Mutations in a nanobody designed against an ArsR family transcriptional regulator

The target was an ArsR family transcriptional regulator from Methanoregula sp.

Target sequence: MPGRNVQYFTEKEEEFTHLLIGIGFPRTVAKVLVFLGNTSEATSRDIERGADLRQPEVSIAMQYLHERGWIASRLVRTNSIGRPQNLISLSRPIAEIIDHIQTEKEGEIRKKMALTRKIRNYVTPV

Starting nanobody, numbered sequentially along the chain: QVQLVESGGGLVQAGGSLRLSCAASGSTSNIYFMGWYRQAPGKQRDFLAVITRGGATSYADSVKGRFTISRDNAKNTAYLQMNSLKVEDTAVYYCAAAGTGFFSTAYWGQGTQVTVSS

Here is the predicted structure of the unmutated complex.
């Protein structure tokens, strides 16, 4: 095994990544979101290096984020003629993405609490 | 420091159109996102649209197909073309700008009134 993976995240970015994982996001999605939160535009290769992920992991995470409407892409020529590349960015400021996450998670909690009350009612007729 | 000045608001009949402008001045090199929000009396401020420096856009479902955001990076100006206006679009419209990063400051304009009459 060569040396070690290069760590590109600050201590606060690592903490934020762990919080996202803790509320249920896949690790790969959390890392890509945190990387994009601190950059304007990036290629998928930039994301691979910056988030310390392999290409298939980045691809799956980007699909997840795209389906949520949180990333956008545009085609540009960044090297040789005839080989355009996608530049990926957040489609909204990270603070607005976090507001959406908070609302979604609060709703999930409310639904689970309602279910536990229904369960309790099944066992209290005495 | 960034200052945002909205213009183009006013009174318009339902079904009509307006184009809002937001000119940014000051230390604009760090601006990445420019966007539009609105607030009706007694309601929370609602997101409408955002555009990145690279031209990527995102819209709230309530305005997709009717509103178009654009931007001129050379003028540091964002625009909101509003078509097929409805009475429920009546609100104060705010421009916002932000950089990238978890701790970047959001800048807000003072707002411009849009009133849609039946």
């Amino acid at each position: 095994m060569p040396g070690r993976n290069v760590q590109y995240f600050t201590e606060k970015e690592e903490e934020f990544t762990h919080l996202l994982i803790g509320i249920g996001f896949p690790r790969t999605v959390a890392k890509v979101l945190v990387f994009l939160g601190n950059t304007s535009e990036a290629t998928s290769r930039d994301i691979e290096r910056g988030a310390d992920l392999r290409q298939p992991e980045v691809s799956i995470a980007m699909q997840y984020l795209h389906e949520r409407g949180w990333i956008a892409s545009r085609l540009v020529r960044t090297n040789s003629i005839g080989r355009p590349q996608n530049l990926i960015s957040l489609s909204r400021p990270i603070a607005e993405i976090i507001d959406h996450i908070q609302t979604e998670k609060e709703g999930e909690i409310r639904k689970k609490m309602a279910l536990t009350r229904k369960i309790r009612n099944y066992v209290t007729p005495v | 420091q960034v200052q945002l000045v909205e213009s183009g608001g006013g009174l318009v009949q339902a079904g009509g159109s307006l184009r809002l402008s937001c000119a940014a001045s000051g230390s604009t090199s760090n601006i990445y996102f420019m966007g539009w929000y609105r607030q009706a009396p007694g309601k929370q401020r609602d997101f409408l649209a955002v555009i990145t420096r690279g031209g990527a856009t995102s819209y709230a479902d309530s305005v997709k197909g009717r509103f178009t955001i654009s931007r001129d990076n050379a003028k540091n100006t964002a625009y909101l073309q509003m078509n097929s206006l409805k009475v429920e679009d009546t609100a104060v419209y705010y421009c916002a700008a932000a950089g990238t990063g978890f701790f970047s400051t959001a800048y807000w304009g003072q707002g411009t009134q849009v009133t849609v009459s039946s």

All structures and effects described here were predicted by computation, and none was measured in an experiment.

Step 1. The nanobody was mutated from G to D at position 54, in CDR2, where the glycine backbone formed a hydrogen bond with target R74. The modelled interaction got weaker, and the starting design remained the parent sequence. The variant could not be placed reliably on the target, so its contacts offered no explanation. A negative charge near the arginine was evidently not enough to make up for losing glycine.

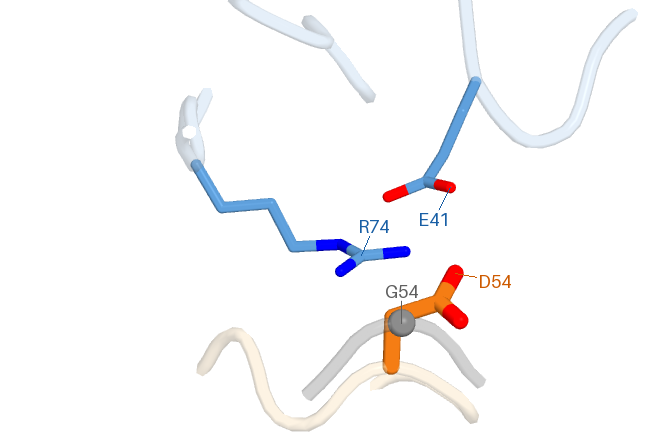
G to D at position 54, with the old side chain in gray, the new one in orange and target residues E41 and R74 in blue. Throughout, dashed lines are the polar contacts of just the one model drawn; only those that persist from model to model count as bonds in the text.

Step 2. V to N at position 50 replaced a CDR2 valine that lay against target R92. This was predicted to be highly advantageous, and the variant became the parent sequence. N50 kept the contact with R92 and added a hydrogen bond to the backbone of target S91. Elsewhere, nanobody S58 also bonded to that backbone and nanobody A98 met target P93, while nanobody F103 lost contact with target K12. The amide probably supplied a partner for an exposed backbone group that valine could not satisfy.

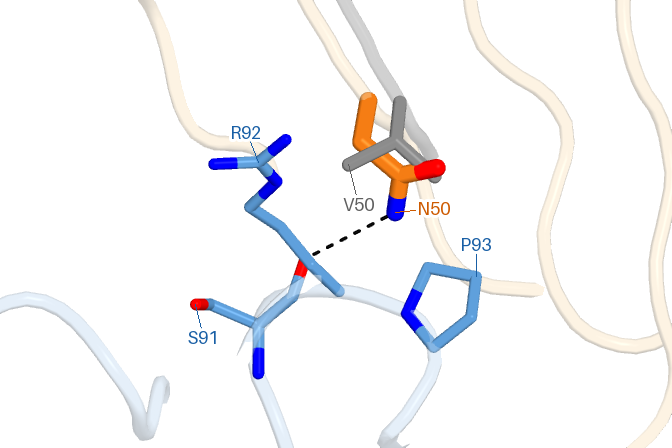
V to N at position 50, with target residues S91, R92 and P93.

Step 3. G to S at position 54 put a small polar side chain on the residue whose backbone bonded to target R74. The mutation was predicted to be damaging and was not kept. S54 touched R74, but the backbone hydrogen bond was gone, as was the bond from nanobody S58 to target S91. Glycine may have allowed a loop conformation that residues with side chains adopt less easily.

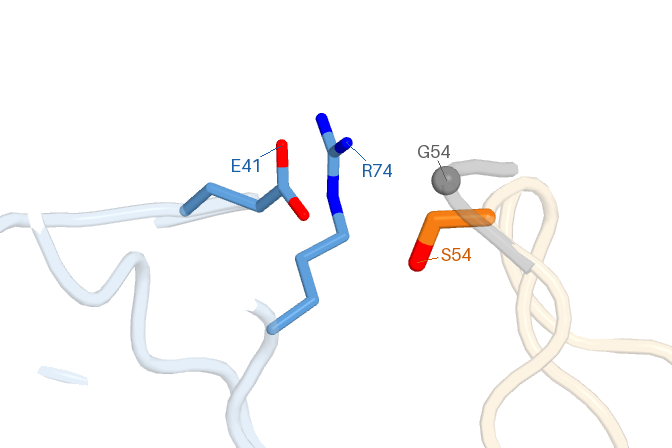
G to S at position 54, with target residues E41 and R74.

Step 4. In CDR1, F to L at position 33 exchanged an aromatic ring that rested on target L90, R92 and P93 for a smaller, branched side chain. The modelled interaction became much weaker, and F33 was retained. No dependable arrangement of the complex emerged. Hydrophobicity alone seemed insufficient here, perhaps because a broad, flat ring could span these target residues and leucine could not.

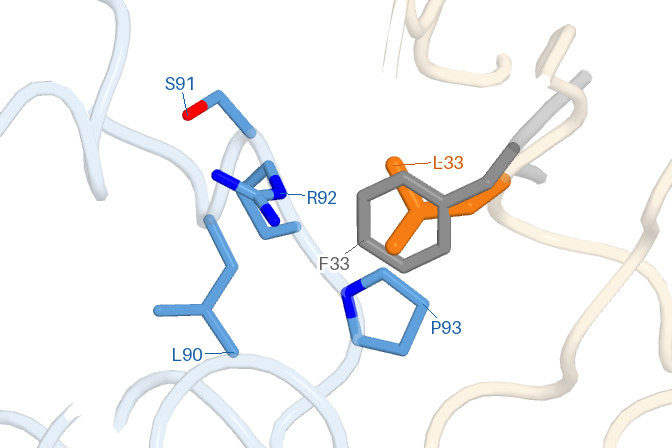
F to L at position 33, with target residues L90, S91, R92 and P93.

Step 5. T to V at position 100 swapped a hydroxyl for a methyl group in a CDR3 residue that contacted target T39 and S40. The modelled interaction got stronger, and V100 joined N50 in the parent sequence. Valine preserved those contacts and also reached target N38. Threonine had made no hydrogen bond to the target, so a nonpolar group of similar shape probably fitted the same space without the cost of stripping water from a hydroxyl.

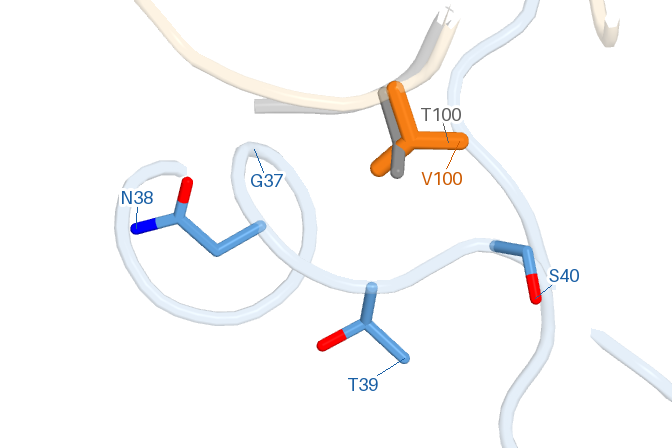
T to V at position 100, with target residues G37, N38, T39 and S40.

Step 6. The neighboring CDR3 residue was mutated from G to L at position 101, where the main chain formed a hydrogen bond with that of target G37. Predicted to be severely damaging, the mutation was discarded. The position of the nanobody on the target became uncertain. Such a close approach of backbones may have left no room for leucine, or may have required the flexibility of glycine.

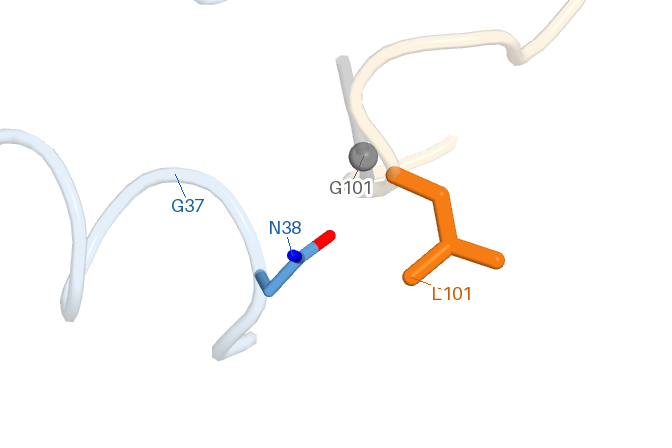
G to L at position 101, with target residues G37 and N38.

Step 7. N to D at position 50 substituted a carboxylate for the amide that bonded to the backbone of target S91 and lay against target R92. The result was a far weaker modelled interaction, and N50 stayed. The predicted complex was too uncertain for contacts to be assigned. Aspartate resembles asparagine in shape, but its charged side chain cannot donate a hydrogen bond. If the partner was the S91 carbonyl, that mismatch could have outweighed any attraction to R92.

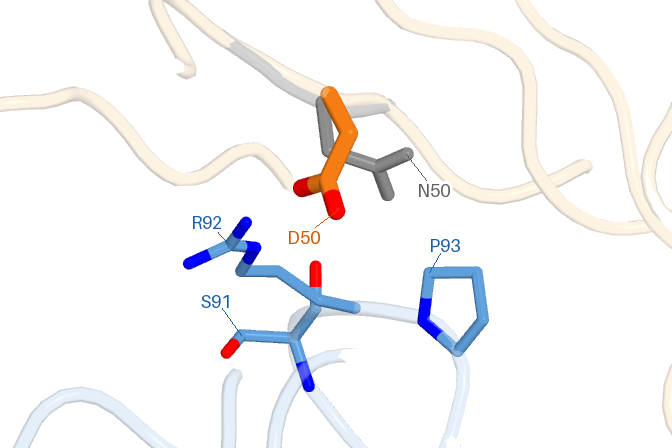
N to D at position 50, with the variant superimposed on the parent's pose beside target residues S91, R92 and P93.

Step 8. V to P at position 100 altered the CDR3 residue that sat against target N38, T39 and S40. The modelled interaction weakened sharply, leaving the parent sequence unchanged. No trustworthy binding geometry was obtained. Proline restricts the backbone and lacks an amide hydrogen, so it may have distorted the loop that presented nanobody G101 to target G37.

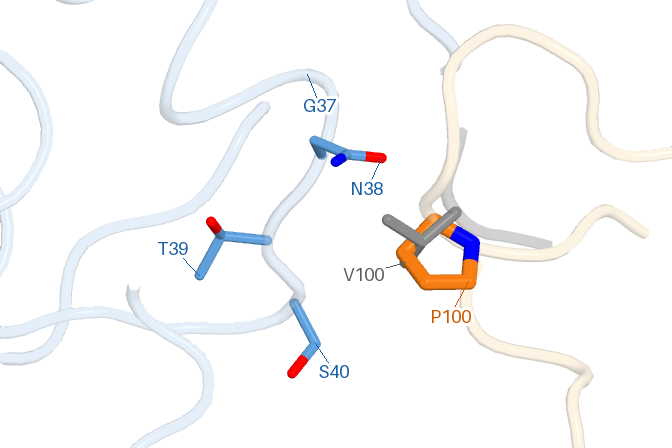
V to P at position 100, with target residues G37, N38, T39 and S40.

Step 9. G to V at position 54 introduced a branched, nonpolar side chain at the site of the backbone hydrogen bond to target R74. The prediction was that this would be damaging, and glycine was kept. V54 lay against R74 without forming that bond. Together with the aspartate and serine results, this suggested that the backbone geometry of glycine mattered more than side-chain chemistry.

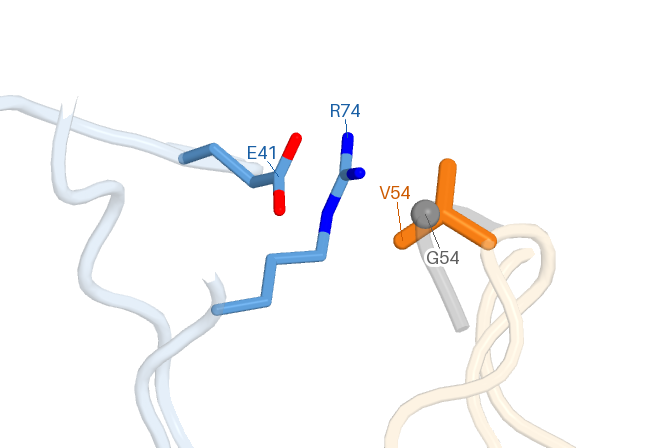
G to V at position 54, with target residues E41 and R74.

Step 10. V to Y at position 100 placed a large aromatic residue where valine touched target N38, T39 and S40. The modelled interaction got weaker, and the variant was set aside. Y100 formed hydrogen bonds to the backbones of target L36 and T39 and made contact with L36, T39, S40 and L90, but no longer with N38. The bonds from nanobody G101 to target G37 and from nanobody S58 to target S91 were also lost. Accommodating the ring probably shifted the nanobody at a cost that the new contacts did not repay.

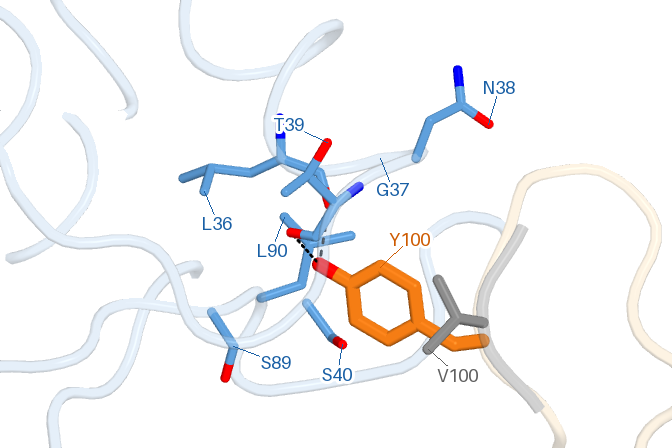
V to Y at position 100, with target residues L36, G37, N38, T39, S40, S89 and L90.

Step 11. Y to F at position 32 removed the hydroxyl from a CDR1 tyrosine that touched target S40 and formed a hydrogen bond with its backbone. The mutation was predicted to be advantageous and entered the parent sequence alongside N50 and V100. F32 lacked the hydrogen bond but rested against target S40, E41 and S89. The ring may have settled more favorably without the hydroxyl, whose bond perhaps gained little over bonding to water.

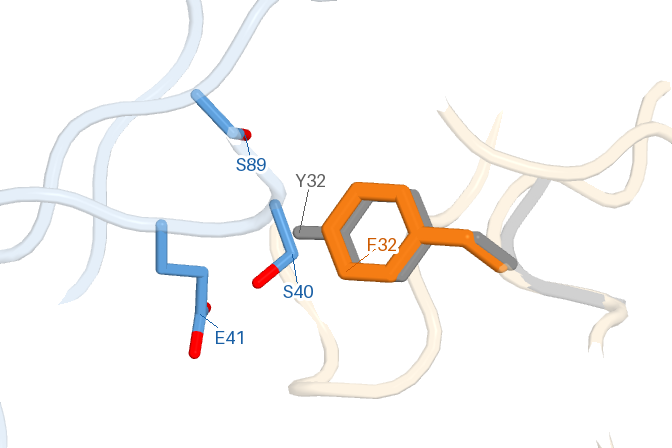
Y to F at position 32, with target residues S40, E41 and S89.

Step 12. F to Y at position 102 added a hydroxyl to the CDR3 ring that sat among target F16, V34, G37, N38 and I94. This was predicted to be tolerated, with essentially no change, and the parent sequence kept F102. Y102 still touched F16, G37, N38 and I94, while its contact with V34 became a hydrogen bond to that residue's backbone. The bond may have roughly offset the cost of placing a polar group in a largely hydrophobic site.

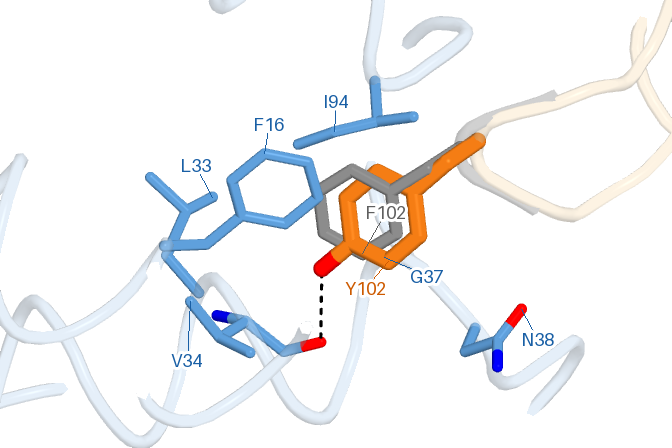
F to Y at position 102, with target residues F16, L33, V34, G37, N38 and I94.

Step 13. V to Q at position 100 put a longer, flexible amide in place of the valine beside target N38, T39 and S40. A weaker modelled interaction followed, so valine remained. Q100 bonded to the backbones of target L36 and T39 and stayed against T39 and S40, and nanobody A56 gained a contact with target A72. Like threonine and tyrosine, however, glutamine did not touch N38. A compact nonpolar fit appeared to be worth more here than added hydrogen bonds.

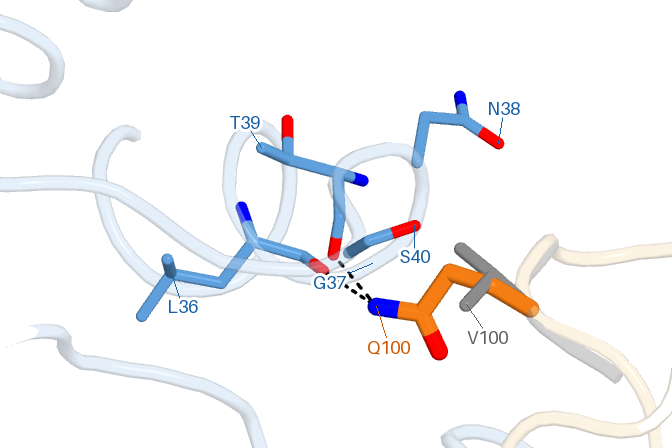
V to Q at position 100, with target residues L36, G37, N38, T39 and S40.

Step 14. G to S at position 54 was applied to the parent sequence now carrying F32 and V100, in which the glycine backbone still bonded to target R74. As in step 3, it was predicted to be damaging and was not carried forward. This time S54 formed a hydrogen bond with target E41 and touched R74, but the backbone bond was again absent. The new polar contact apparently could not replace the arrangement that glycine allowed.

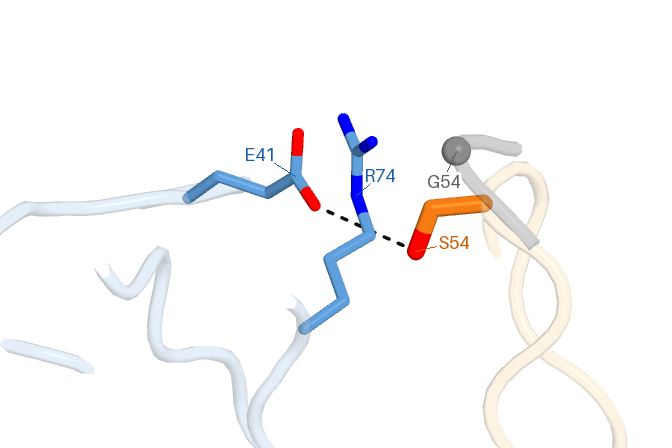
G to S at position 54, shown beside target residues E41 and R74.

Step 15. N to V at position 50 returned the starting residue to the site where asparagine contacted target S91 and R92 and bonded to the S91 backbone. The modelled interaction got weaker, and N50 was retained. Valine only grazed S91 and R92, and the hydrogen bond disappeared. This agreed with steps 2 and 7 and supported the inference that the site favored a neutral side chain able to donate a hydrogen bond.

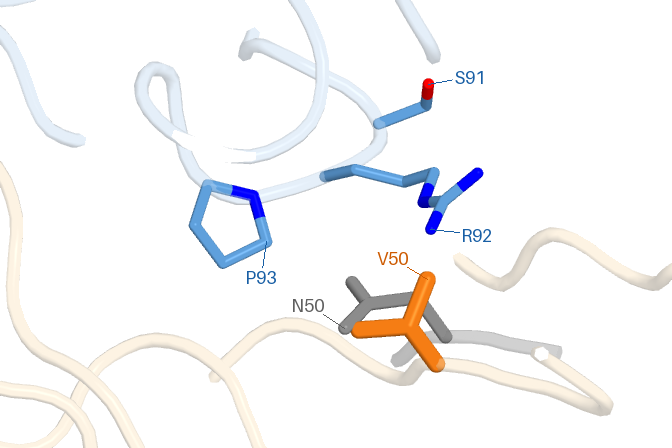
N to V at position 50, with target residues S91, R92 and P93.

The best design overall combined V to N at position 50, T to V at position 100 and Y to F at position 32. Its modelled interaction was much stronger than that of the starting nanobody, and its interface was predicted with confidence.

Final nanobody sequence: QVQLVESGGGLVQAGGSLRLSCAASGSTSNIFFMGWYRQAPGKQRDFLANITRGGATSYADSVKGRFTISRDNAKNTAYLQMNSLKVEDTAVYYCAAAGVGFFSTAYWGQGTQVTVSS

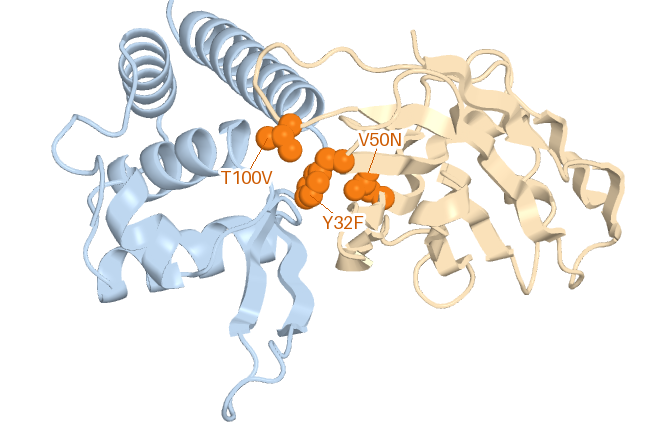
The whole final complex, with the target in pale blue, the nanobody in pale orange and the side chains that differ from the start as orange spheres.

Taken together, the predictions favored a binder that hydrogen-bonded to the target's backbone at particular points and covered the surrounding surface with well-fitting nonpolar side chains. Along target L90 to P93, they favored phenylalanine at nanobody position 33 and asparagine at position 50, the source of the largest predicted gain. Near target N38 to E41, they favored a compact valine at position 100 and phenylalanine over tyrosine at position 32. The patch around target F16, V34 and I94 accepted either of those aromatic residues at position 102. Nanobody Y37, F47, S58 and A98 completed the interface against target E96, R92, S91 and P93, respectively, but were not varied.

The predictions also favored keeping glycine at nanobody positions 54 and 101, whose backbones bonded to target R74 and G37. They disfavored leucine at position 33, valine or aspartate at position 50, and proline or larger polar residues at position 100. Extra hydrogen bonds brought no predicted advantage when they came at the expense of existing backbone bonds or a close nonpolar fit.